The target is a protein from the Bacteroidota/Chlorobiota group that contains an Activator of Hsp90 ATPase homologue 1/2-like C-terminal domain. The site combines a helical stretch with neighbouring strands and loops, and presents both nonpolar and charged side chains. Nothing here rests on binding measurements; all structures and outcomes are computed.

Target sequence: MTSEIISATPDREIVTTRIINETRDLVYSAWSDPDHLKNWWGPKGFTNTFHEFDLRPGGKWSFIMHGPEKGNYPNECEFTKVEKPSLIAWKRFSKPLFQVAVTFDEVSENSTKVVFKMIFDTAEECEKLKPFVVDKNEENFDKLEIELSKMK

Starting nanobody, numbered sequentially along its chain: QVQLQESGGGLVQAGGSLRLSCAASGRTSSFFAMGWFRQAPGKEREFVAAVDSSGDDTYYADSVKGRFTISRDNAKNTVFLQMNSLKPEDTAVYYCAGIDWFLSDDPASSTFYWGKGTQVTVSS

Predicted complex (target, then binder):
Amino acid sequence: MTSEIISATPDREIVTTRIINETRDLVYSAWSDPDHLKNWWGPKGFTNTFHEFDLRPGGKWSFIMHGPEKGNYPNECEFTKVEKPSLIAWKRFSKPLFQVAVTFDEVSENSTKVVFKMIFDTAEECEKLKPFVVDKNEENFDKLEIELSKMK
Amino acid sequence: QVQLQESGGGLVQAGGSLRLSCAASGRTSSFFAMGWFRQAPGKEREFVAAVDSSGDDTYYADSVKGRFTISRDNAKNTVFLQMNSLKPEDTAVYYCAGIDWFLSDDPASSTFYWGKGTQVTVSS
């Protein structure tokens, strides 16, 4: 994994954007509170067991994703930037290797623009994963919106 | 050792149909997804279709939507690609792929597992 970054060239990035009709503080808390994050993280049909979630630069995020089939997928990450309530970034140590930057911007008092950016070391790896990632990221955002509806 | 074996390729006239199959062996767990990529001479390998482990979520390249159908038999760890209304531009080597994009940092694991490919040739 290369140096810690929050942006790269477009051919190395997969970007998913959604405008969510909730306050930025609420949307940020769905990402920053592990009791919420574990409920919605991952594509449709996936659940999580978190072992470690230390939300600070250099903090560990260690968890197992449980797929709808028999697969259990250990994930090992390290947070690189945490700027409440506008930015969370991390890098993965489990495959596939990539870095993530998610930003939270107020569009209005009750509306938040979330930009979820996956950053790959090479354009080749990015292109091979893109067909699977785009729709799965949209599914993940759908789960986020469901979680947010329960948090109010 | 994981192996992917394609079958069903061949020569067919434009407008015809072919059914590809791919069987995975050498592992007990299902792949997160299975699918097909293709490579025409002088071009890069491109995505064709995939199906997740449930068999319910399918993905297609725009160029094949409505003509190709992917399905999966998880009991046999096998994926099928029904290719209808074939065009000369579908001519390529078709590669089966097993996809585990949530893998651990185990050095023996891989995100993609590839078959050796099967030739599909569509004549006009």

Initially, the binder's Phe37, Phe47, Ala50, Ile99 and Phe112 gather around target Phe132. Binder Phe102 rests against target Pro43, Phe46, Met65 and Tyr73, while binder Asp52 and Asp57 form salt bridges with target Lys136. Each variant is built on and compared with the template, the best design so far, and every edit is in the binder.

## Variant 1: positions 52 and 112

With leucine in place of Asp52 and isoleucine in place of Phe112, predicted binding is worse than the template's. Asp52, in CDR2, pairs with target Lys136, and Phe112, in CDR3, covers target Lys128, Leu129 and Phe132. The variant has no reliable pose. Losing either the charge or the broad aromatic face could be responsible, and neither edit is kept.

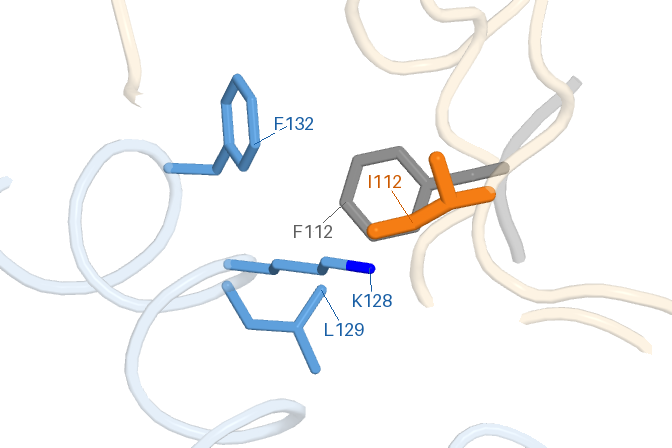
Isoleucine in place of Phe112 beside target Lys128, Leu129 and Phe132, with the old side chain gray, the new one orange and target residues blue. The close-ups each come from a single predicted structure, whose polar contacts are dashed; the description keeps to bonds found in a majority of the models.

## Variant 2: positions 105 and 112

Should tyrosine be put in place of Asp105 and histidine in place of Phe112, recognition of the target is expected to deteriorate. Asp105, in CDR3, only grazes target Ser94, whereas Phe112 lies on the helix. Again the binder cannot be placed with confidence. Polar histidine may suit that largely nonpolar surface poorly, though the edits are not separated. Both are dropped.

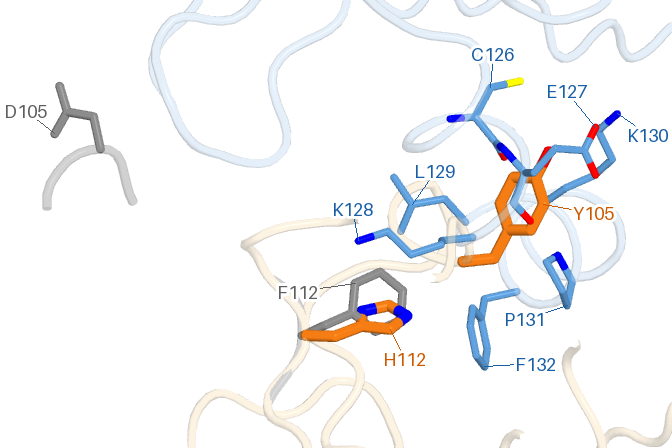
Tyrosine in place of Asp105 and histidine in place of Phe112, laid onto the earlier pose, with target Cys126 through Phe132.

## Variant 3: positions 57 and 103

Glutamate in place of Asp57, combined with phenylalanine in place of Leu103, leaves the predicted interaction about the same. In CDR2, Glu57 keeps the bridge to target Lys136 but lies near target Asp135 as well as Glu139, both of like charge, and binder Asp52 loses its own bridge. In CDR3, Phe103 packs against target Tyr73 instead of Lys95, retaining the backbone hydrogen bond to the latter. The template stands.

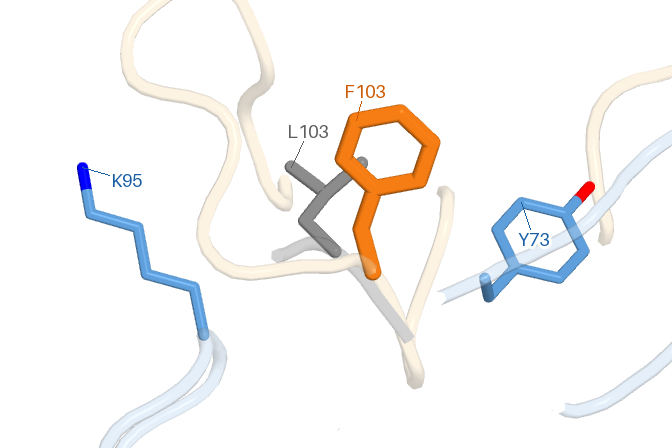
Phenylalanine in place of Leu103, with target Tyr73 and Lys95.

## Variant 4: position 103

Given only phenylalanine in place of Leu103, the binder is predicted to bind much as the template does. The ring again meets target Tyr73, and the backbone bond to target Lys95 survives. Trading one packing partner for another apparently gains nothing, so leucine stays.

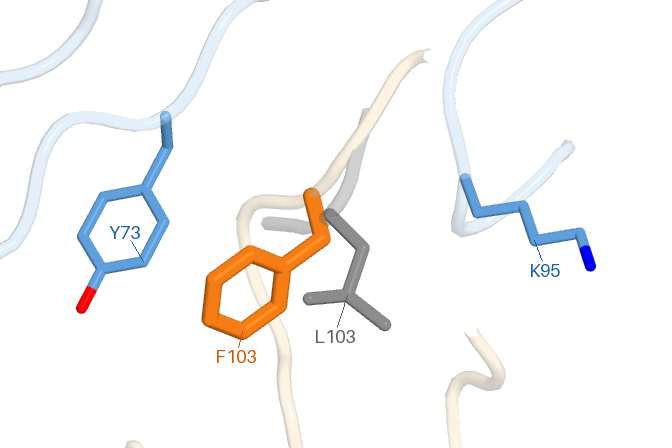
The single edit of phenylalanine in place of Leu103, beside target Tyr73 and Lys95.

## Variant 5: position 50

What threonine in place of Ala50 does to predicted binding is essentially nothing. Both side chains touch target Phe132 from CDR2, although binder Phe47 loses its contact with that ring in the variant. There seems to be room for a slightly larger residue but no reward, and alanine is retained.

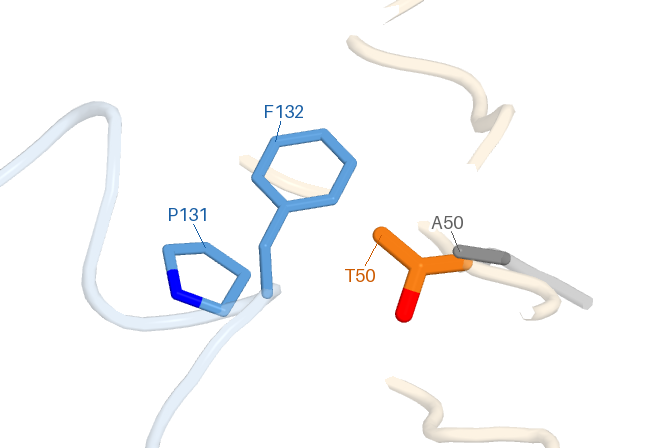
Threonine in place of Ala50, with target Pro131 and Phe132.

## Variant 6: positions 99 and 105

The variant with phenylalanine in place of Ile99 and threonine in place of Asp105 is computed to be roughly equivalent to the template. From CDR3, Phe99 reaches target Leu129 in addition to Phe132, but binder Phe47 leaves Phe132, which may offset the gain. Thr105 remains peripheral, brushing target Phe93 and Ser94. Neither edit is adopted.

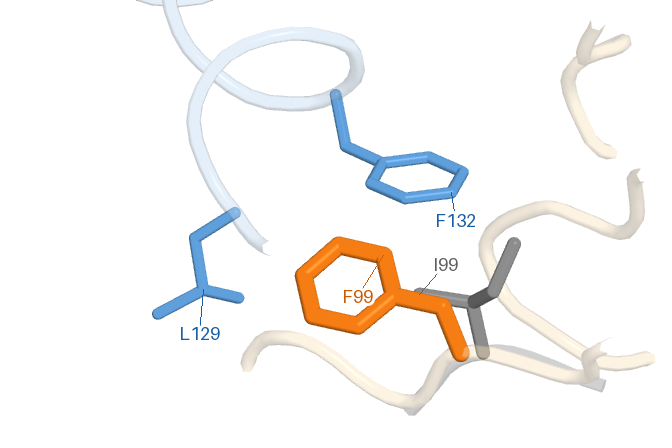
Phenylalanine in place of Ile99, with target Leu129 and Phe132.

## Variant 7: positions 32 and 52

If leucine is put in place of Phe32 and proline in place of Asp52, predicted recognition declines. Phe32, in CDR1, lies against target Phe46 and Lys136, the lysine with which Asp52 pairs. No dependable pose emerges. The edits plausibly weaken the hold on that lysine from both sides, and proline may also distort CDR2. Both are discarded.

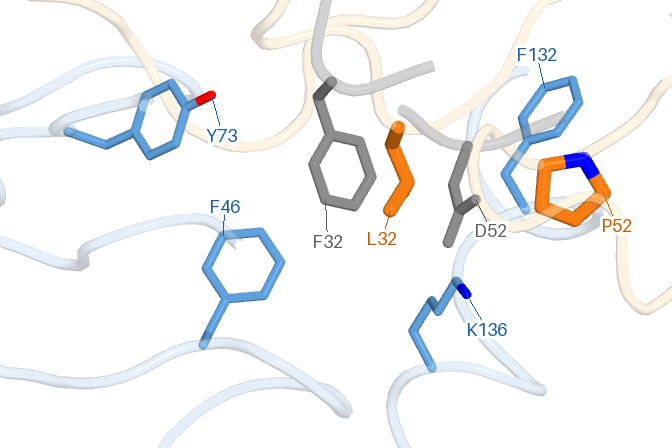
Leucine in place of Phe32 and proline in place of Asp52, with target Phe46, Tyr73, Phe132 and Lys136.

## Variant 8: positions 99 and 101

Tyrosine in place of both Ile99 and Trp101 makes little difference to the modelled interaction. Tyr99 adds target Leu129 to the contact with Phe132. Tyr101, also in CDR3, keeps target Pro96 and Val133 and exchanges Leu129 for Phe98 and Met118. Binder Leu103 loses its backbone bond to target Lys95, so gains and losses may cancel. The template is unchanged.

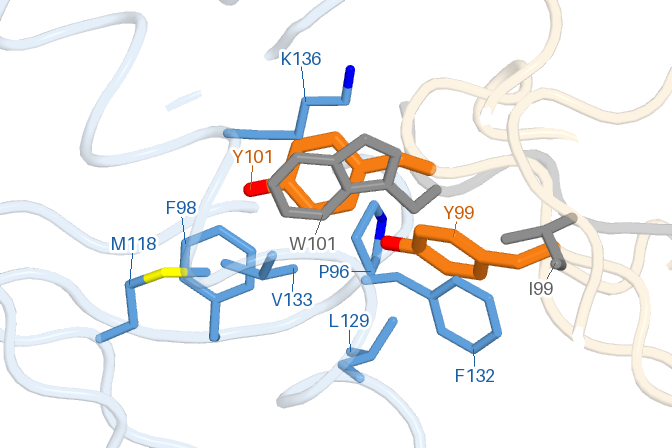
Tyrosine in place of Ile99 and Trp101, with target Pro96, Phe98, Met118, Leu129, Phe132, Val133 and Lys136.

## Variant 9: position 52

With glutamate in place of Asp52, the nanobody becomes a stronger binder in the prediction. The salt bridge to target Lys136 persists, and another appears between binder Lys76 and target Glu69. The extra methylene may let the carboxylate reach its partner while the binder settles more favorably. Glu52 enters the template.

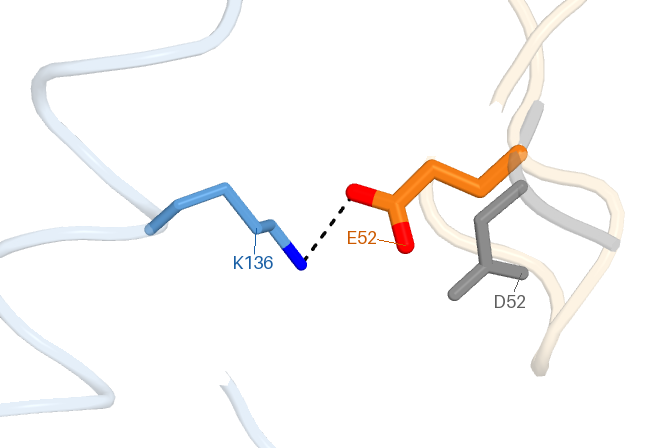
Glutamate in place of Asp52, with target Lys136.

## Variant 10: positions 59 and 111

The effect of aspartate in place of Tyr59 and arginine in place of Thr111 is to reduce predicted binding sharply. In the current template, Tyr59 of CDR2 lies across target Pro131, Phe132 and Asp135, and Thr111 of CDR3 touches target Pro96. The variant's placement is uncertain. Aspartate removes a ring and could repel target Asp135, while arginine may be too bulky for its position. Neither is carried forward.

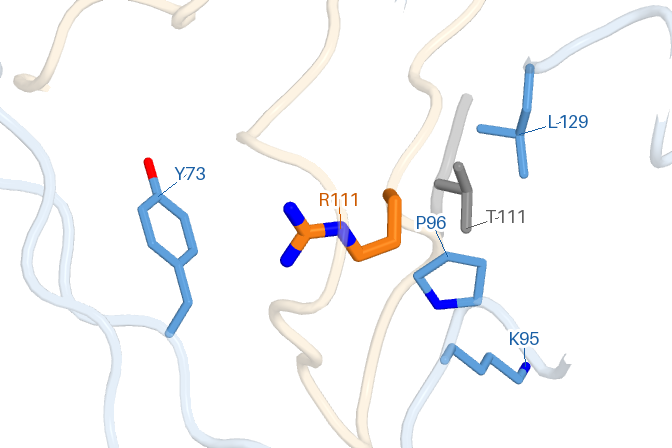
Arginine in place of Thr111, with target Tyr73, Lys95, Pro96 and Leu129.

## Variant 11: positions 103 and 105

Proline in place of both Leu103 and Asp105 gives a worse predicted result than the template. Leu103, by now packed against target Tyr73, gives way to a residue that merely skims the surface. Pro105 meets target Pro74 and removes an acid near target Glu76, but the bridge from binder Lys76 to target Glu69 disappears. The prolines may overconstrain CDR3, and both are rejected.

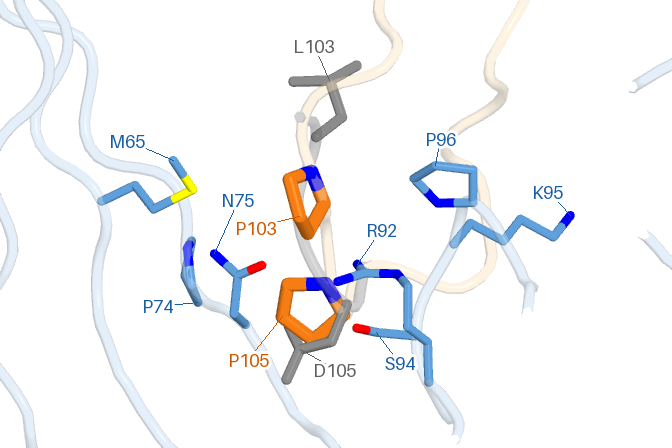
Proline in place of Leu103 and Asp105, with target Met65, Pro74, Asn75, Arg92, Ser94, Lys95 and Pro96.

## Variant 12: positions 57 and 99

Should lysine be put in place of Asp57 and valine in place of Ile99, recognition is expected to improve. Asp57 pairs with target Lys136 but sits near target Glu139. Lys57 instead bridges to target Asp135, leaving Lys136 to binder Glu52, which itself now lies near Asp135. Val99 still touches target Phe132. Better charge matching is a plausible explanation, although valine's share is unknown. Both edits join the template.

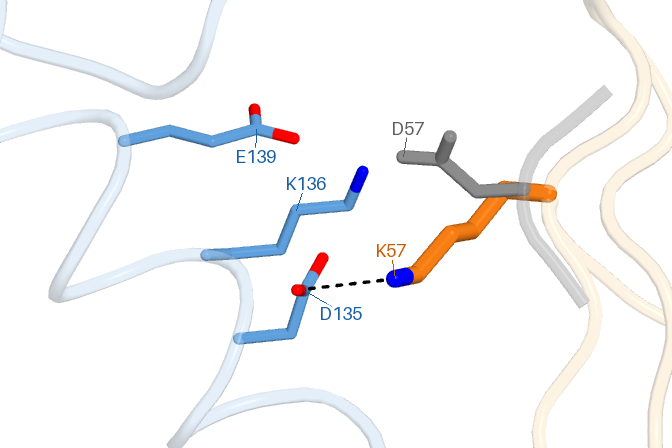
Lysine in place of Asp57, with target Asp135, Lys136 and Glu139.

## Variant 13: position 101

Methionine in place of Trp101 strengthens the predicted interaction. In the template the indole lies against target Val133 and Lys136, whereas methionine contacts target Leu129 and Phe132. A slimmer, flexible side chain probably fits this nonpolar helix face better than a large rigid ring. Met101 is carried forward.

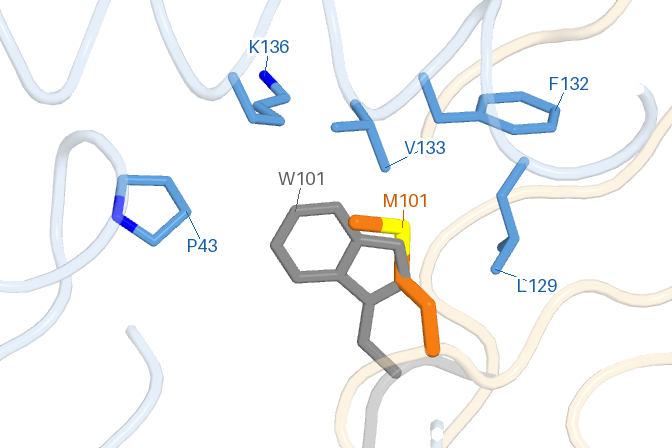
Methionine in place of Trp101, with target Pro43, Leu129, Phe132, Val133 and Lys136.

## Variant 14: positions 104 and 105

With threonine in place of Ser104 and proline in place of Asp105, the binder ends up far weaker in the prediction. Both original CDR3 residues sit at the rim, but the pose now shifts. Thr104 meets target Val133 and Lys136, Pro105 meets target Trp41, Gly42, Phe116 and Asn140, and binder Phe102 loses target Pro43 and Phe46. The new contacts apparently cannot compensate for the displaced loop, and the template is retained.

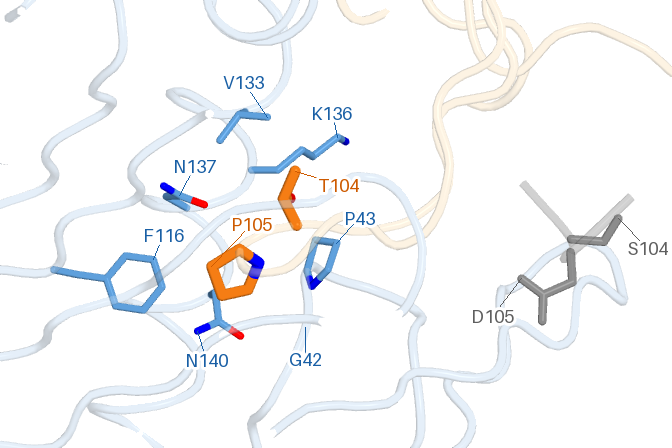
Threonine in place of Ser104 and proline in place of Asp105, with the old binder laid onto the new pose near target Gly42, Pro43, Phe116, Val133, Lys136, Asn137 and Asn140.

## Variant 15: positions 101 and 104

What leucine in place of Met101 and threonine in place of Ser104 do to predicted binding is improve it. Leu101 keeps target Phe132 but gives up Leu129. Thr104 packs against target Tyr73, whereas serine only grazes target Pro74. Either edit may supply the gain, and both are kept. Since threonine is tolerated here, Pro105 is the likelier cause of the preceding variant's decline.

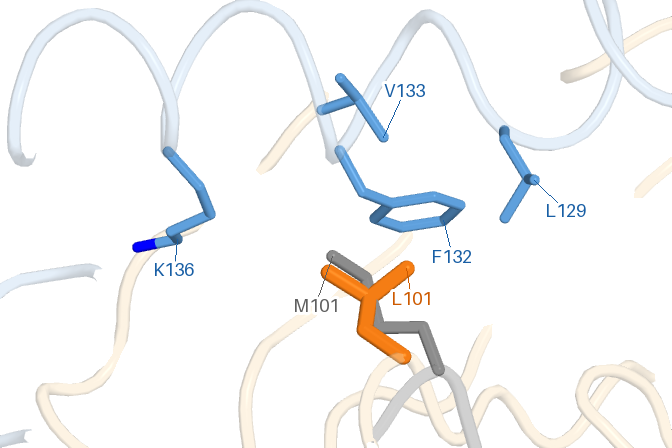
Leucine in place of Met101, with target Leu129, Phe132, Val133 and Lys136.

## Variant 16: position 54

Aspartate in place of Ser54 is computed to be far worse than the template. Both residues touch target Glu69 from CDR2, but aspartate brings like charges together. Binder Tyr59 also loses its hydrogen bond to target Asp135, and binder Thr104 moves from target Tyr73 to Pro74. Repulsion probably unsettles the wider interface, and serine stays.

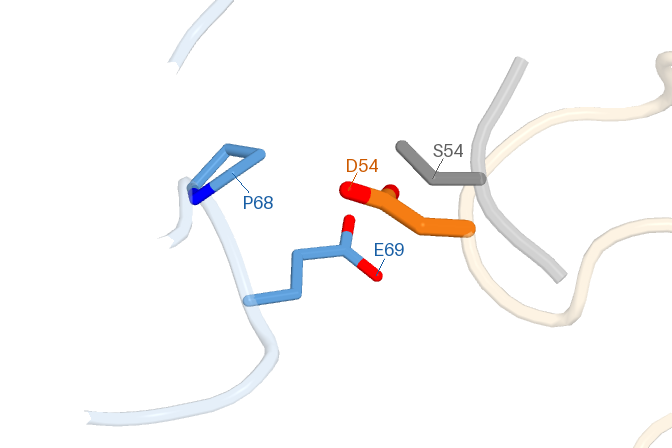
Aspartate in place of Ser54, with target Pro68 and Glu69.

## The final design

The best design overall is variant 15, which differs from the start by Glu52, Lys57, Val99, Leu101 and Thr104. It is predicted to bind far better than the starting nanobody, and its interface is modelled with confidence.

Final sequence: QVQLQESGGGLVQAGGSLRLSCAASGRTSSFFAMGWFRQAPGKEREFVAAVESSGDKTYYADSVKGRFTISRDNAKNTVFLQMNSLKPEDTAVYYCAGVDLFLTDDPASSTFYWGKGTQVTVSS

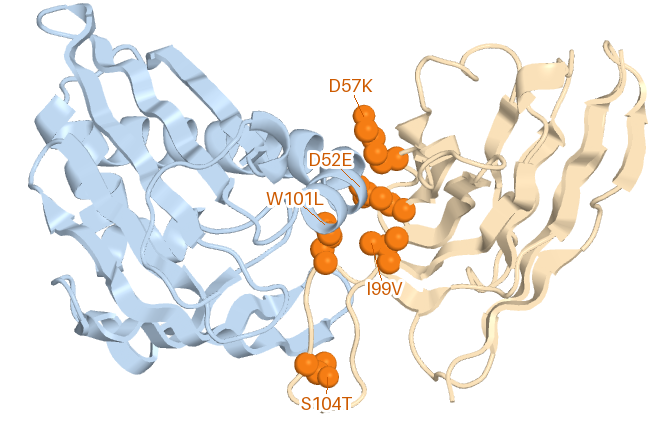
The whole final complex, with the target pale blue, the binder pale orange and side chains that differ from the start as orange spheres.

## What the target wants

The predictions favor a nonpolar surround for target Phe132, supplied by binder Phe32, Ala50, Tyr59, Val99 and Leu101. Position 101 does better with methionine or leucine than with tryptophan, while extra bulk at 50 or 99 brings no evident benefit. Binder Phe37, Phe47, Phe112 and Trp114 cover target Lys128, Leu129 and Pro131. Binder Phe102, never edited, occupies the patch of target Pro43, Phe46, Met65 and Tyr73, with Leu103 and Thr104 packing nearby.

Among charges, the predictions favor glutamate at binder position 52 for target Lys136, probably lysine at 57 for target Asp135, and a neutral residue at 54 beside target Glu69. An acid at 54 is the clearest thing to avoid. On the weaker evidence of paired edits, the predictions also disfavor proline at 105, an uncharged residue at 52, and loss of binder Phe32, Tyr59 or Phe112.